# Mutations at the interface between a nanobody and an antitoxin

A glutamate on a helix of the target, the antitoxin component of a toxin-antitoxin system, forms hydrogen bonds with the backbone of the starting nanobody's CDR2 loop. All structures and effects described here are computed, not measured, and real binding may differ.

Target sequence: MYKKNRNIIQFAYDIEECINEVIEEVNGIEYVEFAADKKLIGYVERQLEKIGEAITQIQKLDKNILLQSYNEISYWENIKGMRNRLIHEYWGTSIEMVYEVSLYELEELLEYIKQVRNNVINTN

Starting nanobody: EVQLVESGGRLVRTGGSLRLSCAASGYTFSIGNMGWFRQAPGKEREVVAAIAAVFQGIWYADSVKGRFTISRDNAKNTVYLQMNSLKPEDTAVYYCARRGGRLSEIGDPNVKYYWGQGTQVTVSS

Co-folded model of the target and the binder:
């Protein structure tokens, strides 16, 4: 297994861990409760930032591996772009976005990232 | 309150193309999955395509893969369905829909979809 493939696998596991942490922490939490919990919001936002950075690192190592799992570049760009949207929409709208992602969009990403890891393992 | 207005349905020939639009209003940016559904005469309403709000992940029914493309323009609160290589089997009323209008309703087991009025697409032989 090439060094880059091992690094891709590690970044994929890092993303999976971040996703699972967010899902566990947000599970069963109503929006009003989430929006009032600055520590939880900060934690989730940091996990989303780590996910975006790990995706960036995977793309640096193999620009096509993510597209093999989900063949739409704008999807991956939107995940990486989440950090910039959090910075510019700090109050109100950004909290709603973070909650929406945490509840409804991370499980799909988890499946795509598992496919990336499996594809790398199976090609060697 | 979320209001959804579909437009663009009309009569087209087999093999033709058509683009549907769904404008959302009444609340802040559309929250949750947005989708296109259709109901042919004598059939149950079925999901055709869906797009997520933030990451914009996309799902298609097998019957339309490769022929239909869903997209969204969040600045315009609008979702589109580009339909190519249309077949008579695509004849239906097309509805856009979204899950729950208010964030306080996310996670509530009684959350309802909000539906548009529908737009008729007819594909002639």
């Amino acid at each position: 297994m090439y060094k880059k493939n091992r690094n891709i696998i590690q970044f994929a596991y890092d993303i999976e861990e971040c996703i699972n942490e967010v899902i566990e922490e947000v599970n069963g939490i109503e929006y009003v409760e989430f929006a009032a919990d600055k520590k939880l919001i900060g934690y989730v936002e940091r996990q989303l930032e780590k996910i975006g950075e790990a995706i960036t690192q995977i793309q640096k190592l193999d620009k096509n591996i993510l597209l093999q799992s989900y063949n739409e570049i704008s999807y991956w760009e939107n995940i990486k772009g989440m950090r910039n949207r959090l910075i510019h929409e700090y109050w109100g709208t950004s909290i709603e976005m973070v909650y929406e992602v945490s509840l409804y969009e991370l499980e799909e990403l988890l499946e795509y990232i598992k496919q990336v890891r499996n594809n790398v393992i199976n090609t060697n | 309150e979320v209001q959804l207005v579909e437009s663009g349905g009309r009569l087209v020939r087999t093999g033709g193309s058509l683009r549907l639009s769904c404008a959302a209003s009444g609340y802040t940016f559309s929250i949750g999955n947005m989708g296109w559904f259709r109901q042919a005469p004598g059939k149950e309403r079925e999901v055709v395509a869906a797009i997520a709000a933030v990451f914009q992940g996309i799902w298609y029914a097998d019957s339309v893969k490769g022929r239909f493309t869903i997209s969204r323009d969040n600045a315009k609160n609008t979702v589109y369905l580009q339909m190519n290589s249309l077949k008579p089997e695509d004849t239906a009323v097309y509805y856009c829909a979204r899950r729950g209008g208010r964030l306080s309703e996310i996670g509530d087991p009684n959350v309802k979809y909000y539906w548009g009025q529908g737009t008729q697409v007819t594909v002639s032989s």

Numbering is sequential along each chain, not by an antibody scheme. The glutamate, target E105, meets binder residues A52 to F55, while CDR3 contacts target Y104. Each step mutates the incumbent, the best binder so far, and is compared with it.

## Step 1: I to V at position 58, I to L at position 106

These conservative mutations are expected to leave affinity about the same and are not retained. In CDR2, V58 keeps the backbone hydrogen bond to target Y70. In CDR3, position 106 loses its packing on target Y104, while binder L103 gains contact with target E108, possibly compensating.

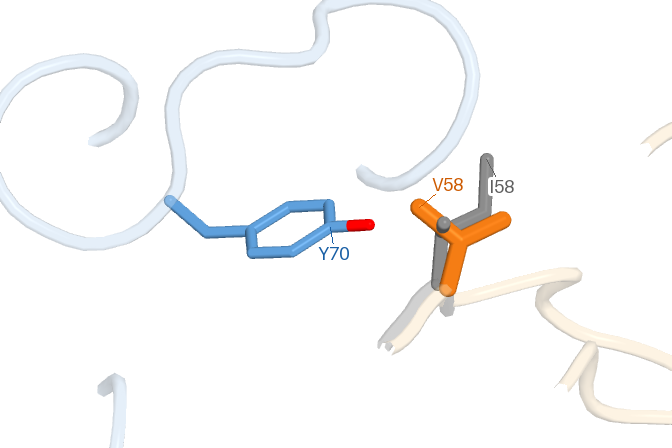
I to V at position 58 beside target Y70, with the old side chain gray, the new one orange and the target blue. Dashes in these pictures mark polar contacts in a single prediction; the text follows the consensus of the predictions, so the two can differ.

## Step 2: G to S at position 57, G to E at position 100

Replacing both glycines is expected to enhance affinity, and this variant becomes the incumbent. Where G57 only grazes target Y70, Y75 and E108, serine packs against both tyrosines and hydrogen-bonds to the glutamate. Binder E100, in CDR3, merely brushes target Y104. The contacts point toward the serine, but neither mutation is tested alone.

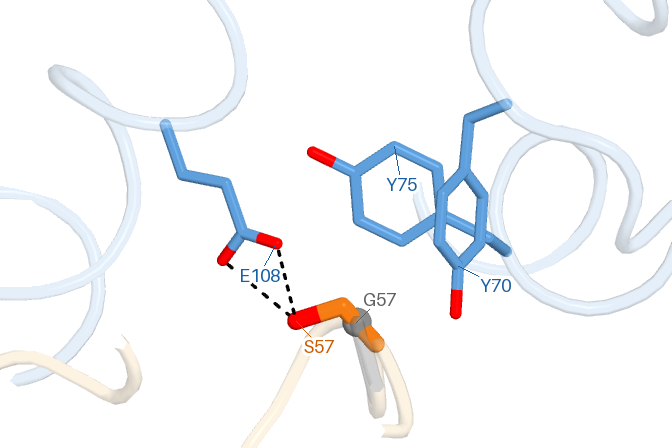
G to S at position 57, with target Y70, Y75 and E108.

## Step 3: Q to G at position 56

Glycine here is expected to have little effect on affinity, so Q56 stays. This CDR2 glutamine only skims target Y75, N78 and E105, which may explain why it is dispensable. Binder I31 also loses its packing on target M97.

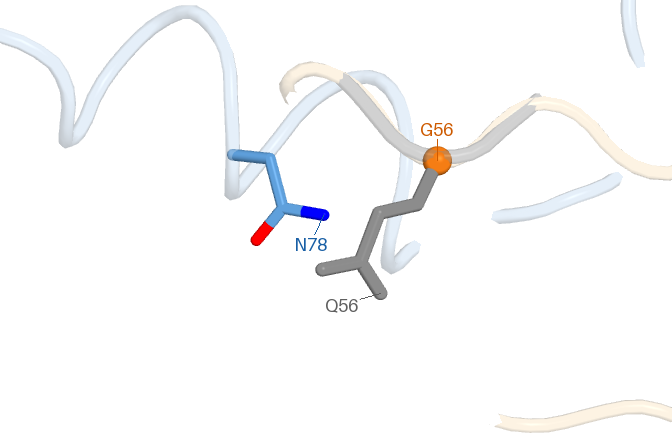
Q to G at position 56, near target N78.

## Step 4: Q to G at position 56, I to T at position 58

With glycine and threonine together, expected affinity is essentially unchanged, and the incumbent stands. G56 remains peripheral. T58 keeps the backbone bond to target Y70 and adds a hydrogen bond to target E72, which may do little more than replace bonds to water.

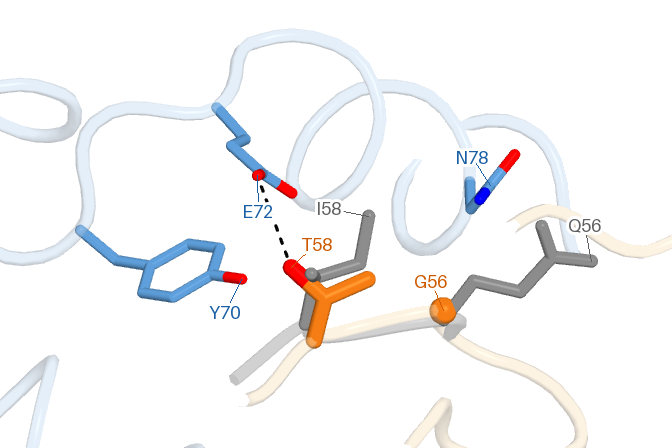
Q to G at position 56 and I to T at position 58, with target Y70, E72 and N78.

## Step 5: V to K at position 54, R to M at position 102

This pair is expected to reduce affinity sharply and is discarded. In the incumbent, V54 nestles against target M82, M97, E100 and V101, while R102 in CDR3 lies against target Y104 and forms a salt bridge with E107. The variant cannot be placed reliably on the target. A charge in a largely hydrophobic patch, the loss of the salt bridge, or both could be responsible.

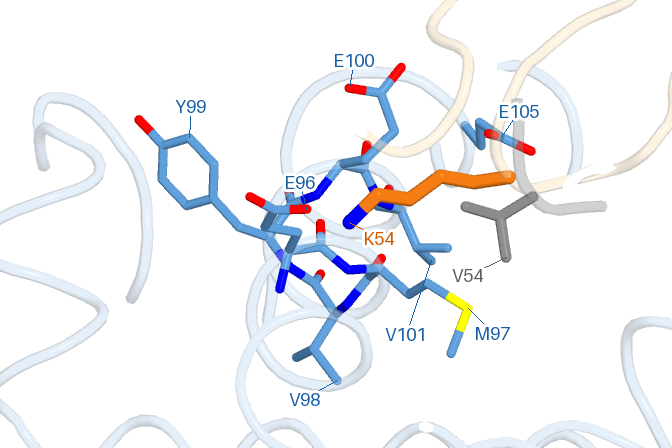
V to K at position 54, overlaid on the incumbent's pose, with target E96 to V101 and E105.

## Step 6: F to I at position 55, S to E at position 57

These CDR2 mutations are expected to reduce affinity greatly, so neither is kept. F55 normally rests against target Y75, I79, V101 and E105, but no dependable binding mode emerges for the variant. Isoleucine may fill the ring's space poorly, and glutamate may repel target E108, the hydrogen-bond partner of S57.

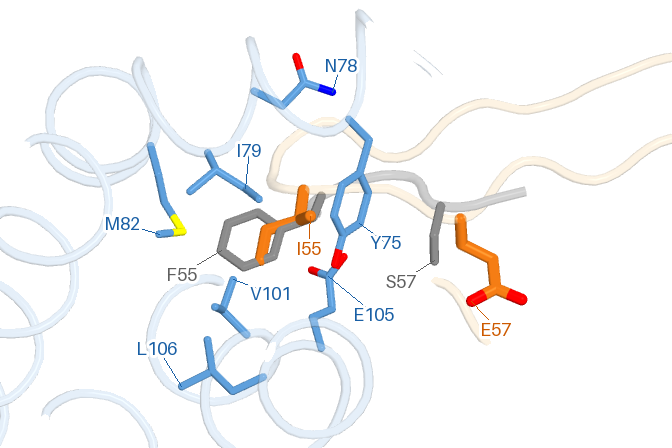
F to I at position 55 and S to E at position 57, with target residues including Y75, I79, V101 and E105.

## Step 7: A to R at position 52, S to P at position 57

Arginine and proline together are expected to reduce affinity substantially, and the incumbent remains. R52 preserves packing on target E105 and adds a salt bridge to target E108, which binder L103 now also touches. P57 still meets target Y70 and Y75 but loses the hydrogen bond to E108. That loss, proline's constrained backbone or arginine's bulk may outweigh the added contacts.

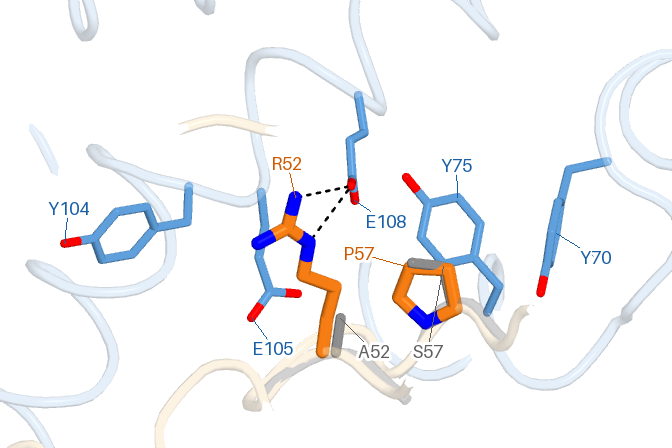
A to R at position 52 and S to P at position 57, with target Y70, Y75, Y104, E105 and E108.

## Step 8: I to L at position 58, E to D at position 105

The two mutations are expected to enhance affinity and are carried forward. L58 retains the backbone bond to target Y70 and adds packing against E72, perhaps because leucine branches farther from the backbone. Binder position 105, in CDR3, has no stable contact before or after, though its contribution cannot be excluded.

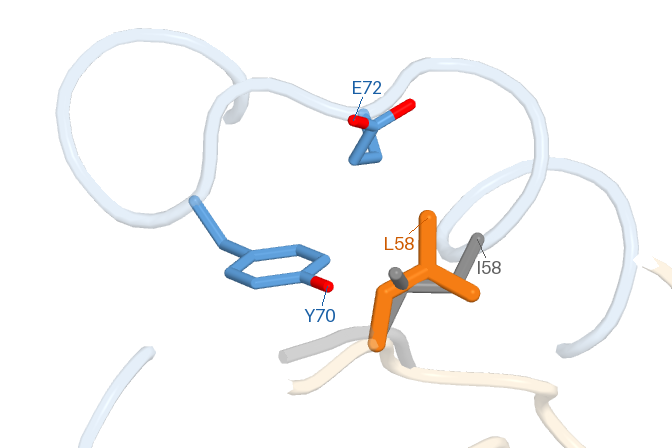
I to L at position 58, with target Y70 and E72.

## Step 9: Y to K at position 113

Lysine is expected to leave affinity much as it is and is not adopted. Neither residue at this CDR3 position engages the target consistently, which probably explains the tolerance.

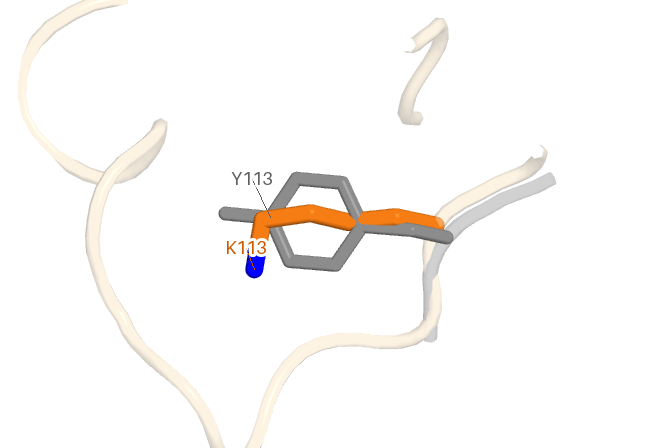
Y to K at position 113, with no target residue close enough to draw.

## Step 10: R to F at position 99

Phenylalanine is expected to enhance affinity and joins the incumbent. Although R99 contacts target Y104 in the starting design, it has no lasting contact by this stage, and neither does F99. Elsewhere, binder A52 gains packing on target E105 and binder F55 on target M82, while V54 loses it on target E100. This CDR3 mutation may act indirectly by adjusting how CDR2 sits, but the contacts establish no mechanism.

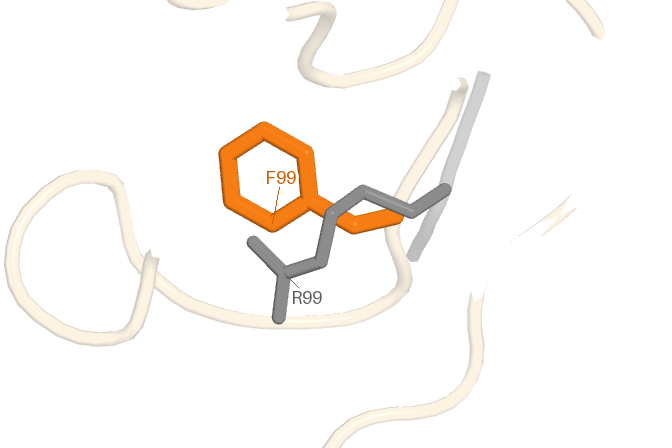
R to F at position 99, with no target residue within drawing range.

## Step 11: L to Y at position 58, E to I at position 100

No appreciable change in affinity is expected from this pair, which is set aside. Y58 keeps leucine's contacts and adds a hydrogen bond to target E72. I100 packs against target Y104, which the glutamate only brushes, and binder F55 reaches target L106. Extra contacts alone thus do not ensure a predicted gain.

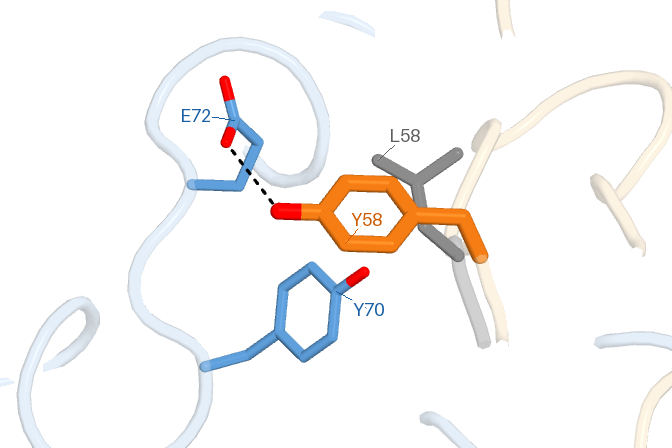
L to Y at position 58, with target Y70 and E72.

## Step 12: F to Q at position 55, G to L at position 101

This combination is expected to reduce affinity severely and is rejected. The variant's placement is uncertain. Polar glutamine probably suits the surface formed by target Y75, I79, M82 and V101 less well than phenylalanine does. Leucine could also crowd CDR3, where G101 lightly touches target Y104.

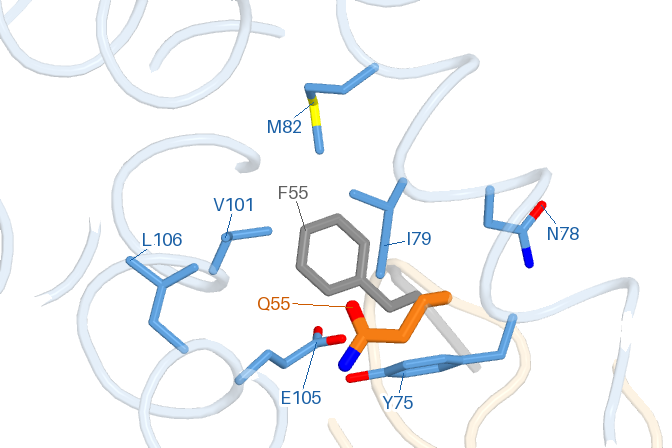
F to Q at position 55, overlaid on the incumbent's pose, with target residues including Y75, I79, M82 and V101.

## Step 13: Q to G at position 56

In the updated incumbent, glycine is again expected to be neutral for affinity and is not kept. The faint contacts with target Y75, N78 and E105 persist. Binder L58 loses its packing on target E72, suggesting that this contact is not essential.

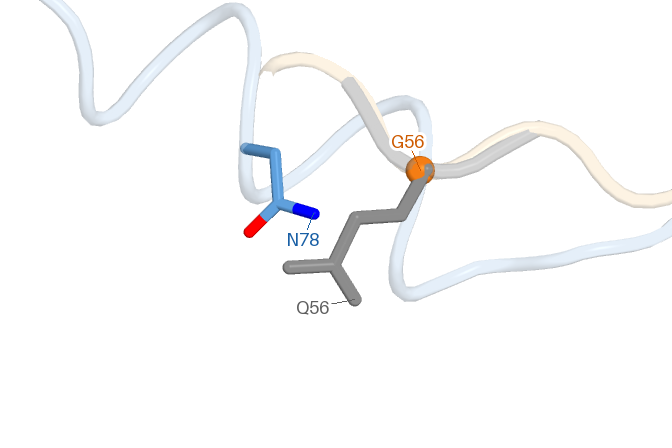
Q to G at position 56, beside target N78.

## Step 14: F to Y at position 29, L to V at position 58

Affinity is expected to hold roughly level with these mutations, leaving the incumbent in place. In CDR1, Y29 grazes target G92 as well as E96, which F29 already skims. V58 gives up packing on target E72 but preserves the backbone bond to Y70.

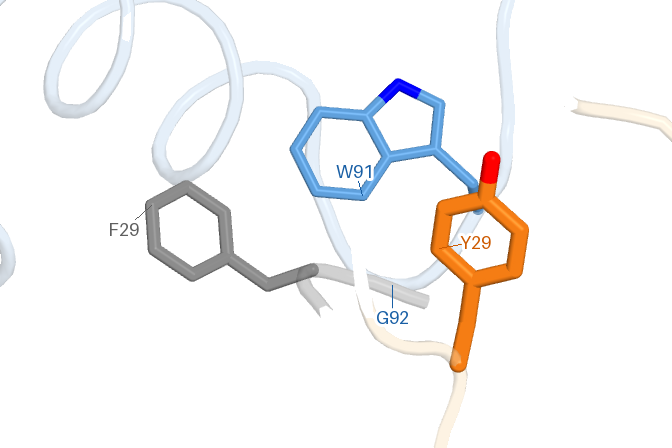
F to Y at position 29, with the old binder overlaid on the new pose, near target W91 and G92.

## Step 15: F to Y at position 29

Tyrosine alone is expected to make little difference to affinity, so F29 stays. The marginal contact with target E96 fades, consistent with a position at the rim of the interface.

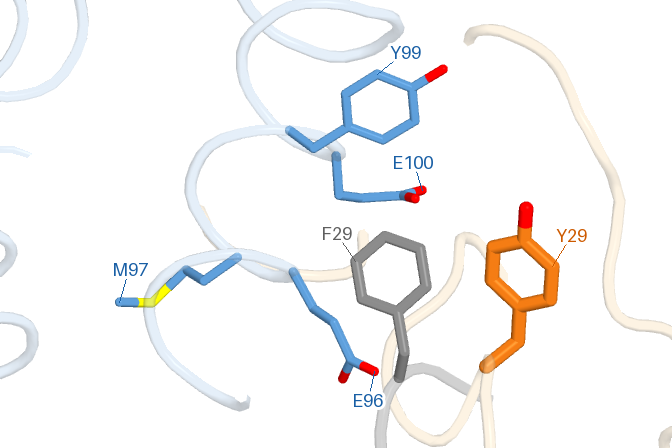
F to Y at position 29, with target E96, M97, Y99 and E100.

## The resulting design and the target's preferences

The best design comes from step 10 and is expected to have much higher affinity than the starting nanobody. Its new residues are S57, L58, F99, E100 and D105.

Final sequence: EVQLVESGGRLVRTGGSLRLSCAASGYTFSIGNMGWFRQAPGKEREVVAAIAAVFQSLWYADSVKGRFTISRDNAKNTVYLQMNSLKPEDTAVYYCARFEGRLSDIGDPNVKYYWGQGTQVTVSS

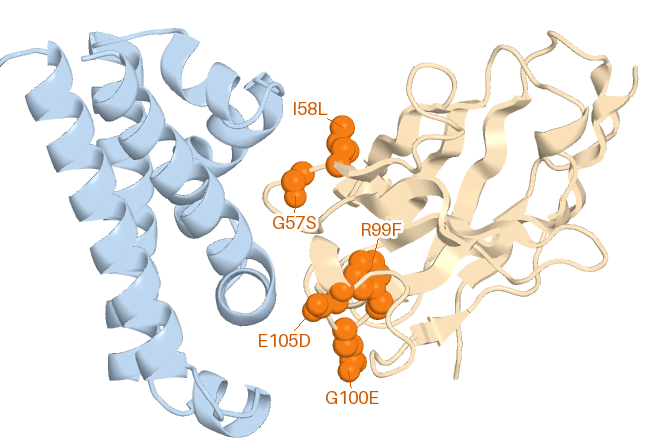
The final complex, with the target pale blue, the binder pale orange and side chains that differ from the start as orange spheres.

The predictions favor an interface carried by CDR2, with the backbone of binder residues 53 to 55 bonded to target E105. They favor hydrophobic V54 against target M97 and V101, aromatic F55 against target Y75, I79 and M82, and a small hydrogen-bonding serine at 57 facing target E108. Position 58 is more permissive: leucine is retained, but every residue tried keeps the backbone bond to target Y70. In CDR3, the predictions favor positively charged R102 beside target Y104 and E107, and phenylalanine over arginine at 99. Binder positions 29, 56 and 113 tolerate the mutations tried.

The changes to avoid are known only as pairs: lysine at 54 with methionine at 102, isoleucine at 55 with glutamate at 57, arginine at 52 with proline at 57, and glutamine at 55 with leucine at 101. Each replaces V54, F55 or S57, so the predictions favor preserving these binder residues.